# Fitting a minibinder to an HNH protein

The surface we were covering had two characters. At one end, a short helix presented arginines and histidines; at the other, loops offered tryptophans and a leucine. It belonged to an HNH endonuclease signature motif containing protein from Actinomycetes, possibly just one domain of it. Every structure and binding effect described here was computed, and none was measured.

The target: SVPLDLGRKHRLVKPHQRRALIARDRGCAFPSCHLPPRWTDAHHVIHWKDGGPTDLHNLVLLCRRHHRVIHHSHWDIRMINGLPHFLPPSWLDHTRTPRRNTLHTQHL

The starting binder: SYEDELDEMYNMMMTMARRNGVDPKLIEKFRKAYLRVRKRPTPEAAMALNELHEAIIDEIDDGEGDDDY

Predicted complex (target, then binder):
Amino acid sequence: SVPLDLGRKHRLVKPHQRRALIARDRGCAFPSCHLPPRWTDAHHVIHWKDGGPTDLHNLVLLCRRHHRVIHHSHWDIRMINGLPHFLPPSWLDHTRTPRRNTLHTQHL
Amino acid sequence: SYEDELDEMYNMMMTMARRNGVDPKLIEKFRKAYLRVRKRPTPEAAMALNELHEAIIDEIDDGEGDDDY
Repeated sequence: SVPLDLGRKHRLVKPHQRRALIARDRGCAFPSCHLPPRWTDAHHVIHWKDGGPTDLHNLVLLCRRHHRVIHHSHWDIRMINGLPHFLPPSWLDHTRTPRRNTLHTQHL
Repeated sequence: SYEDELDEMYNMMMTMARRNGVDPKLIEKFRKAYLRVRKRPTPEAAMALNELHEAIIDEIDDGEGDDDY
């Protein structure tokens, strides 16, 4: 079987990794985003060029809009208990309280 | 610092917005929202600024497809 984490050997996310990310994130992981998995790509939290591994704990699903938000803002991504959390810029929230998208797992 | 992050974000977005020809009315709204937070950083003012920040991001064409390869 192929391991889920590929480390520094492979930059590109493999289909079995994407299936695992979909099971975890269920869509765009950015807080309050409702976009389903088909509108997302996997994003390295620590960029590949900066030594980031192609591992599930270093990957997060983001839609194009929120990928661009991450690129143009001081939001930080932190994996807490294996789940992606987003720390807002200090001008938006002085406490920088980690935020998680709960929309994909909401129940009535 | 909070002020340093705010000012850095503002200056970068104004540069990008002008470079990309973003709607001047949106730019002026963004500038006013920034000044409001700078003067009195309430949660309401910060949220309004954040909405305009994201609206400007939507209008810029930055070609950022390759950073995550």

In the starting model, the binder's first helix lay against the target's His74, Ser90 and Trp91. Its third helix ran from the target's Leu92 to Arg65 and Arg68, and an acidic tail reached on toward Arg11. Each mutant was built on the best design so far and compared with it, and every swap was in the binder.

## 1. Positions 9 and 12

We began with methionines 9 and 12, both to phenylalanine, and predicted affinity fell sharply. Met9 had rested on the target's Trp91, and Met12 on its His72. The mutant could not be placed reliably, so we can only suspect that rigid rings fitted poorly where flexible chains had been.

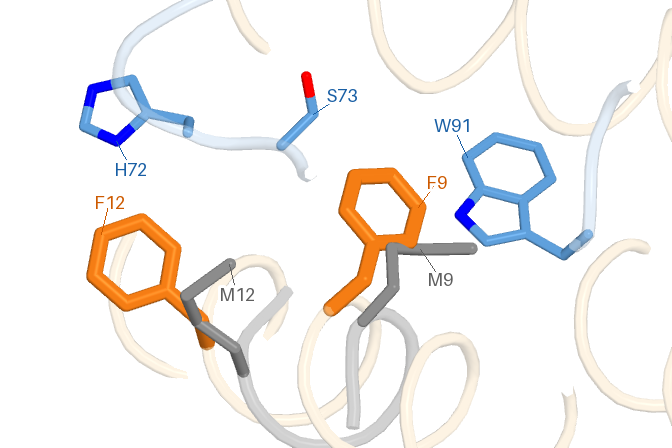
Methionines 9 and 12 to phenylalanine near the target's His72 and Trp91, with old side chains gray, new ones orange and target residues blue. Each close-up shows one of several predicted models, with close polar atoms joined by dashes; the discussion ignores those that don't recur across predictions.

## 2. Positions 5, 9, 54 and 58

Glutamate 5, methionine 9 and aspartate 58 all went to tyrosine, and glutamate 54 to valine. By the model, this mutant was far less likely to bind, and its position was uncertain. The swaps removed side chains that had hydrogen-bonded to the target's Ser90, touched Trp91 and formed salt bridges with Arg65; any of those losses could have mattered.

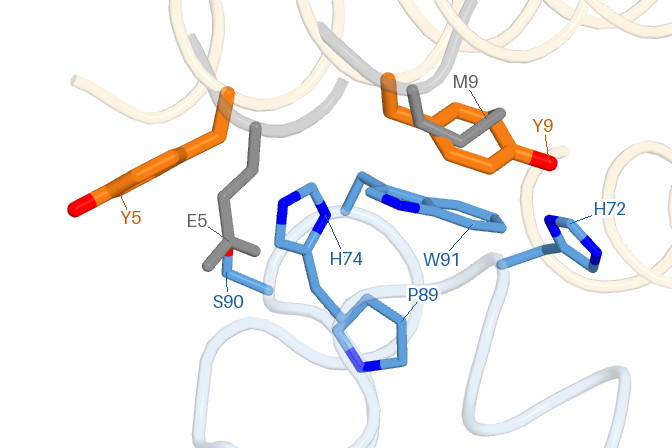
Glutamate 5 and methionine 9 to tyrosine, overlaid on the earlier pose near the target's His74, Ser90 and Trp91.

## 3. Positions 5 and 9

Glutamate 5 to glutamine with methionine 9 to phenylalanine was far inferior by the score. Yet Gln5 kept the hydrogen bonds to the target's Ser90, and Phe9 touched Ser73 as well as Trp91. The binder's third helix did shift some contacts, with Ile57 losing a backbone hydrogen bond to the target's Arg68, but that hardly explained so large a drop.

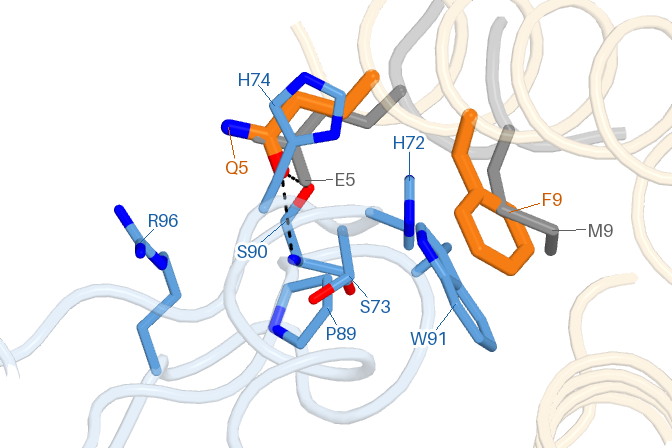
Glutamate 5 to glutamine and methionine 9 to phenylalanine, beside the target's Ser73, His74, Ser90 and Trp91.

## 4. Positions 49, 53, 54 and 68

Next came leucine 49 to tryptophan, histidine 53 to isoleucine, glutamate 54 to glycine and aspartate 68 to glutamine. Predicted affinity fell steeply, and no dependable pose emerged. The first three positions had met the target's Trp91, His72 and Arg65 respectively, while the last had made little contact. Glycine may also have loosened the helix.

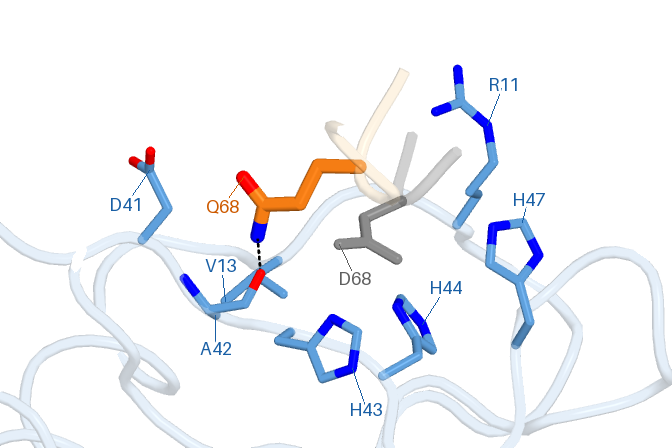
Aspartate 68 to glutamine, near the target's Arg11, His43 and His44.

## 5. Positions 13, 47 and 54

With methionine 13 to glutamine, methionine 47 to histidine and glutamate 54 to lysine, the model found binding less likely. Both methionines had been marginal to the interface. Lys54 still touched the target's Val69, but the salt bridge to Arg65 was gone, and putting a positive charge near that arginine probably hurt.

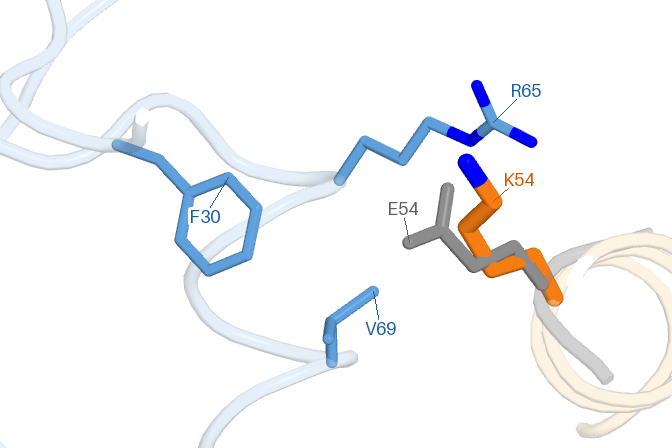
Glutamate 54 to lysine, with the target's Phe30, Arg65 and Val69.

## 6. Positions 8, 50 and 62

Glutamate 8 to aspartate, asparagine 50 to serine and aspartate 62 to glutamate gave a far inferior score. The original residues had met the target's His74, its Trp91 and Leu92, and its Arg68 and His72, respectively. Even mild swaps alter a side chain's reach, though without a trustworthy pose we could not tell which was responsible.

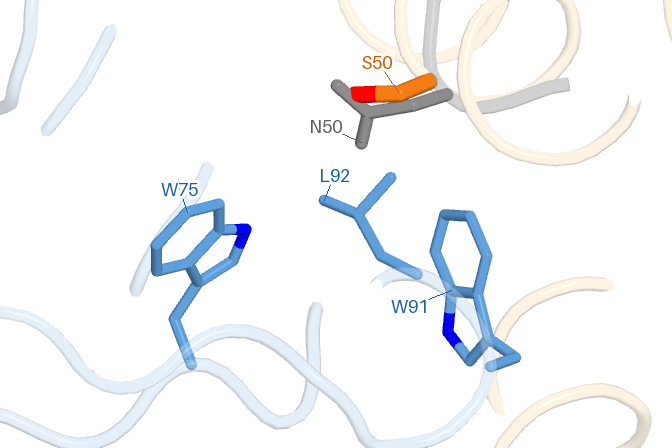
Asparagine 50 to serine, beside the target's Trp75, Trp91 and Leu92.

## 7. Positions 61 and 69

When aspartate 61 went to alanine and tyrosine 69 to phenylalanine, predicted affinity fell a long way. Asp61 had only grazed the target's Arg68, and Tyr69 had leaned on Arg11. The model could not settle on a placement, and those modest contacts did not account for the result.

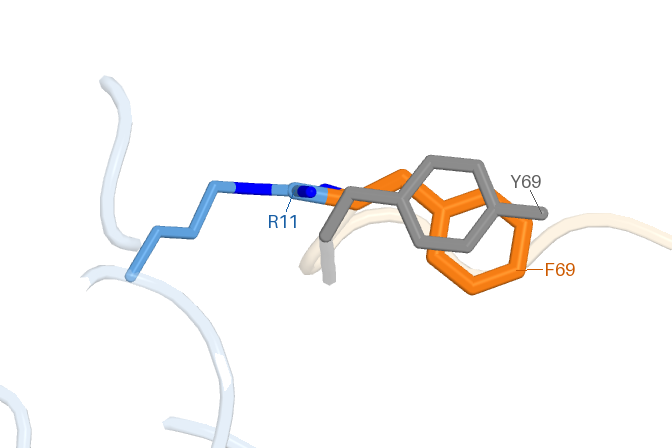
Tyrosine 69 to phenylalanine, next to the target's Arg11.

## 8. Positions 54, 55 and 65

Then came glutamate 54 to methionine, alanine 55 to aspartate and glycine 65 to aspartate, and predicted affinity rose. Met54 gave up the salt bridge to the target's Arg65, but spread across a hydrophobic patch of Phe30, Val69 and Trp75. Asp55, at a previously idle position, paired with Arg65, and Asp65 paired with the target's Arg68.

Notice the apparent division of labor: a greasy chain covered the greasy patch while a neighbor answered the charge. We carried all three swaps forward.

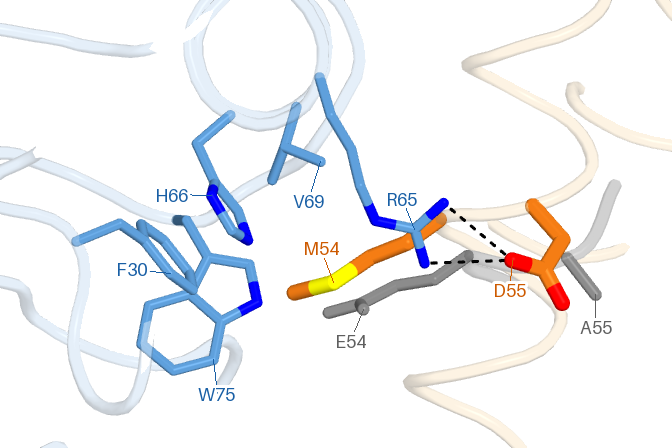
Glutamate 54 to methionine and alanine 55 to aspartate, with the target's Phe30, Arg65, Val69 and Trp75.

## 9. Positions 12, 58, 61 and 62

Methionine 12 to arginine, aspartate 61 to phenylalanine, and aspartates 58 and 62 to alanine made a mutant superior by the score. Positions 12 and 58 had little contact before or after. Where Asp61 had only brushed the target, Phe61 lay against Arg68 and His72, its backbone hydrogen-bonding to Arg68. Ala62 traded the aspartate's bonds to that same pair for a backbone bond to the target's Arg64.

Rings stack well on arginine and histidine, which may have helped, though no swap was tested alone. This became the best design so far.

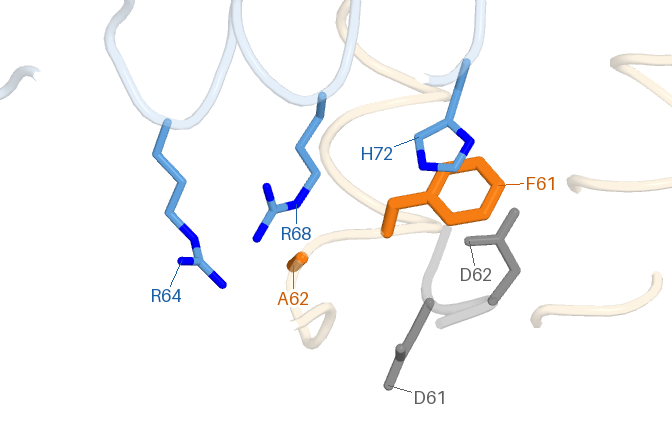
Aspartate 61 to phenylalanine and aspartate 62 to alanine, with the old binder overlaid on the new pose near the target's Arg64, Arg68 and His72.

## 10. Positions 6, 65 and 68

Leucine 6 to valine, aspartate 65 to asparagine and aspartate 68 to alanine left predicted affinity about level. Val6 still reached the target's Trp91, and Asp65 had already drifted to the edge of Arg68. Ala68 lost the contacts with the target's His43 and His44, suggesting they were dispensable. We kept none of these swaps.

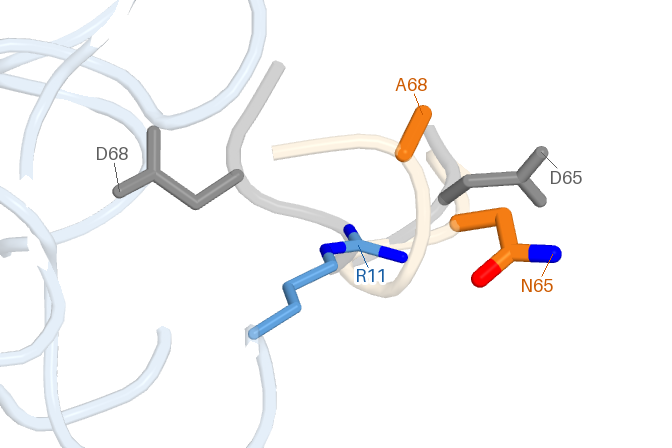
Aspartate 65 to asparagine and aspartate 68 to alanine, with the old binder overlaid on the new pose near the target's Arg11.

## 11. Positions 50, 53 and 67

The model judged binding less likely after asparagine 50 to glutamate, histidine 53 to glutamine and aspartate 67 to asparagine. Glu50 preserved the asparagine's contacts, including a hydrogen bond to the target's Trp75, and position 67 stayed peripheral. Gln53, however, only skimmed the target's Ser73 and Trp91, where the histidine ring had sat snugly. Lost packing, or a charge among hydrophobic residues, could have been the cost.

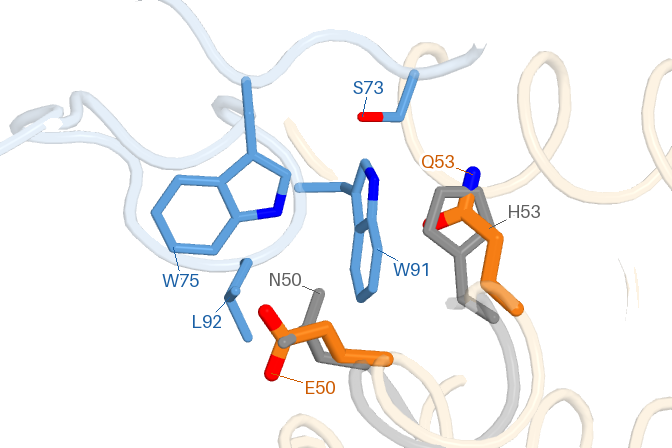
Asparagine 50 to glutamate and histidine 53 to glutamine, with the target's Ser73, Trp75, Trp91 and Leu92.

## 12. Positions 46, 49, 61 and 68

Alanine 46 to phenylalanine, leucine 49 to tryptophan, phenylalanine 61 to threonine and aspartate 68 to lysine proved far inferior by the score. Phe46 gained a hold on the target's Leu92, Trp49 stayed on Trp91, and Thr61 added a hydrogen bond to Arg68. But Lys68 left the surface, and the binder's Asn50 lost its bond to the target's Trp75. Perhaps the larger rings displaced the helix; extra contacts were no guarantee of a better prediction.

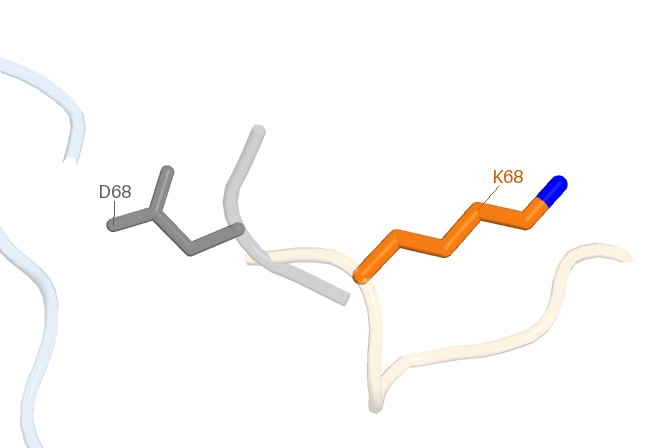
Aspartate 68 to lysine, with the old binder overlaid on the new pose and no target residue near enough to draw.

## 13. Positions 47 and 60

Methionine 47 and isoleucine 60 both went to alanine, and by the model the mutant was more likely to bind. Ala47 largely withdrew from the target's Leu92, and position 60 had no lasting contact either way. The contacts did not explain the gain, although alanine's preference for helices might have contributed. Both swaps joined the best design so far.

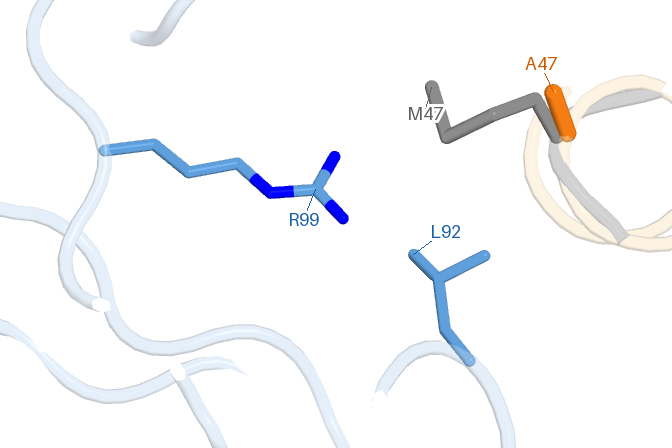
Methionine 47 to alanine, near the target's Leu92 and Arg99.

## 14. Positions 12, 64 and 69

Predicted affinity fell with arginine 12 to glutamate, glutamate 64 to methionine and tyrosine 69 to glutamine. Position 12 had been marginal, but Glu64 had tied the tail to the target's Arg64, Arg68 and His72 through hydrogen bonds and a salt bridge. Met64 kept none of that, and Gln69 let go of the target's Arg11. The tail had probably lost its anchors.

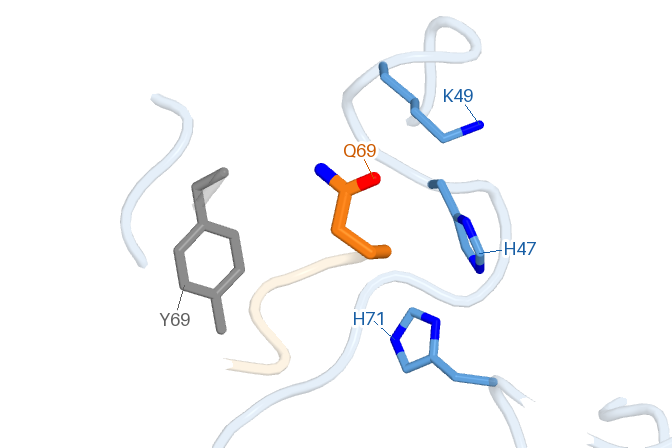
Tyrosine 69 to glutamine, with the old binder overlaid on the new pose near the target's His47, Lys49 and His71.

## 15. Positions 9 and 64

Methionine 9 to isoleucine, paired with glutamate 64 to lysine, was inferior by the score. Ile9 maintained contact with the target's Trp91. Lys64 lost the glutamate's whole network, plausibly repelled by the arginines, and the binder's Asp66 also lost its salt bridges to the target's Arg64 and Arg68.

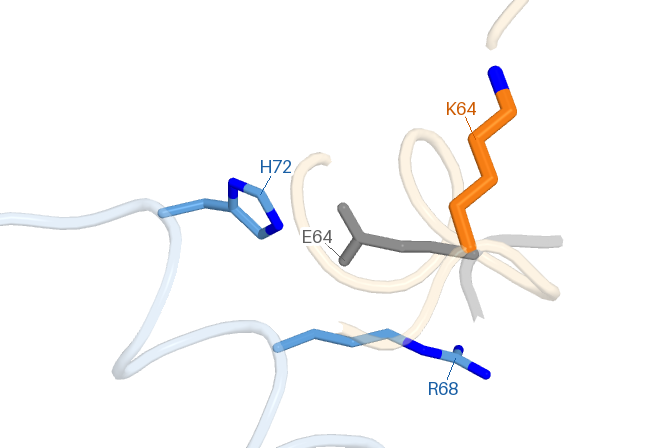
Glutamate 64 to lysine, near the target's Arg68 and His72.

## 16. Positions 12, 55 and 66

Arginine 12 to leucine, aspartate 55 to glutamine and aspartate 66 to tryptophan made binding less likely in the model. Leu12 found no partner. Gln55 dropped the salt bridge to the target's Arg65, as did the binder's Glu51. Trp66 replaced salt bridges with packing on the target's Asp41, Arg64 and His67. That removed a like-charge encounter with Asp41, but apparently did not repay the losses.

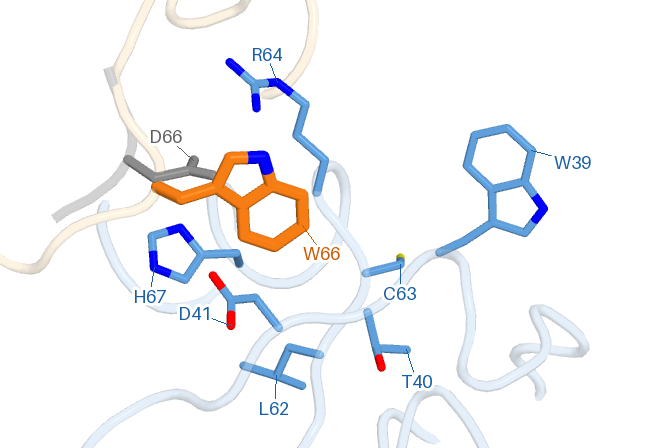
Aspartate 66 to tryptophan, beside the target's Asp41, Arg64 and His67.

## 17. Positions 2, 12 and 64

Tyrosine 2 to glutamine, arginine 12 to serine and glutamate 64 to tryptophan scored essentially the same, and were not kept. Gln2 stayed on the target's Trp91 and added hydrogen bonds to the backbone there, while Ser12 made no steady contact. Unlike methionine or lysine, Trp64 remained on the target, covering His67, Arg68, His71 and His72. Its broad ring may have offset the salt bridges lost at binder positions 64 and 66.

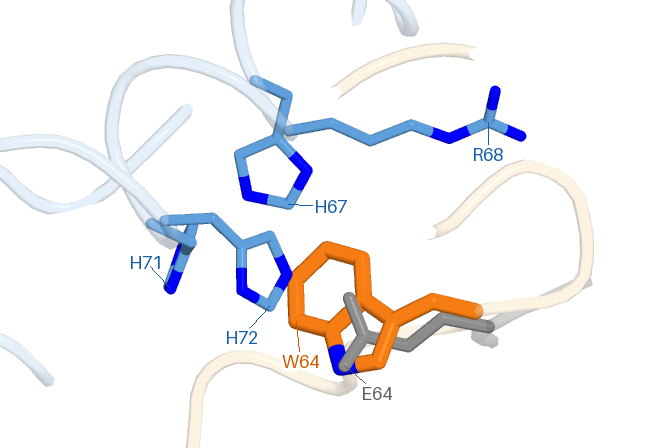
Glutamate 64 to tryptophan, with the target's His67, Arg68, His71 and His72.

## 18. Positions 2, 51 and 61

After tyrosine 2 to arginine, glutamate 51 to glutamine and phenylalanine 61 to isoleucine, predicted affinity fell. Arg2 reached beyond the target's Trp91 to Ser90 and His94, and Ile61 still touched His72. But Gln51 gave up a salt bridge to the target's Arg65, and the binder's Glu64 lost its hydrogen bond to His72. Once again, neutralizing a partner of Arg65 accompanied a decline.

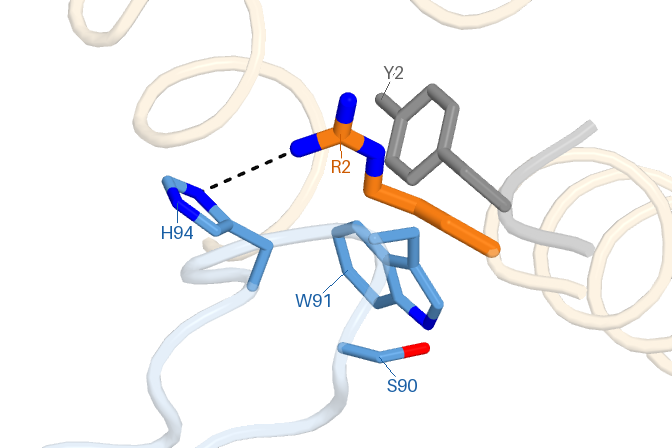
Tyrosine 2 to arginine, with the old binder overlaid on the new pose near the target's Ser90, Trp91 and His94.

## What the predictions favored

The best design overall was mutant 13, which also carried the swaps of mutants 8 and 9. It was far superior to the start by the score, and its interface was modelled with confidence.

Its sequence: SYEDELDEMYNRMMTMARRNGVDPKLIEKFRKAYLRVRKRPTPEAAAALNELHMDIIAEAFAGEDDDDY

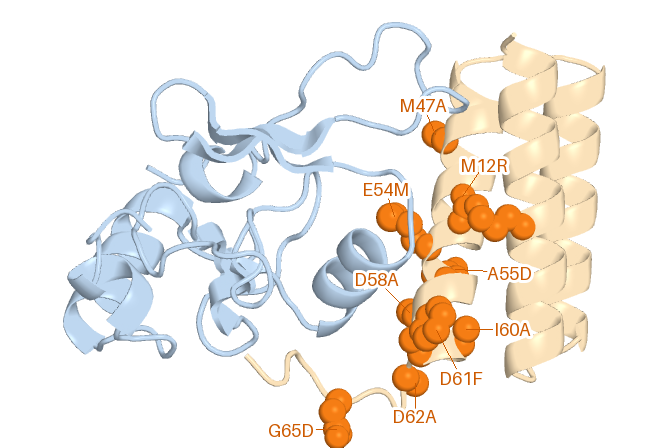
The final complex, with the target pale blue, the binder pale orange and side chains that differ from the start as orange spheres.

Because swaps came in groups, these lessons are inferences. The predictions favored surrounding the target's Trp91 with the binder's Tyr2, Leu6, Met9, Leu49 and His53, with neutral Asn50 bonding to the target's Trp75. They favored a flexible hydrophobic chain at position 54 for the target's Phe30 and Val69, and Ile57 and an aromatic ring at 61 against its His72.

Around the target's arginines they favored acids: Glu51 and Asp55 for Arg65, and Glu64 and Asp66 for Arg64 and Arg68, though tryptophan at 64 appeared tolerable. Tyr69 held the tail against the target's Arg11, and alanine sufficed at 47 and 60.

What fared poorly in the predictions were mutants with bulkier aromatics at 9 or 49, lysine at 54 or 64, or fewer acidic partners for the target's Arg65.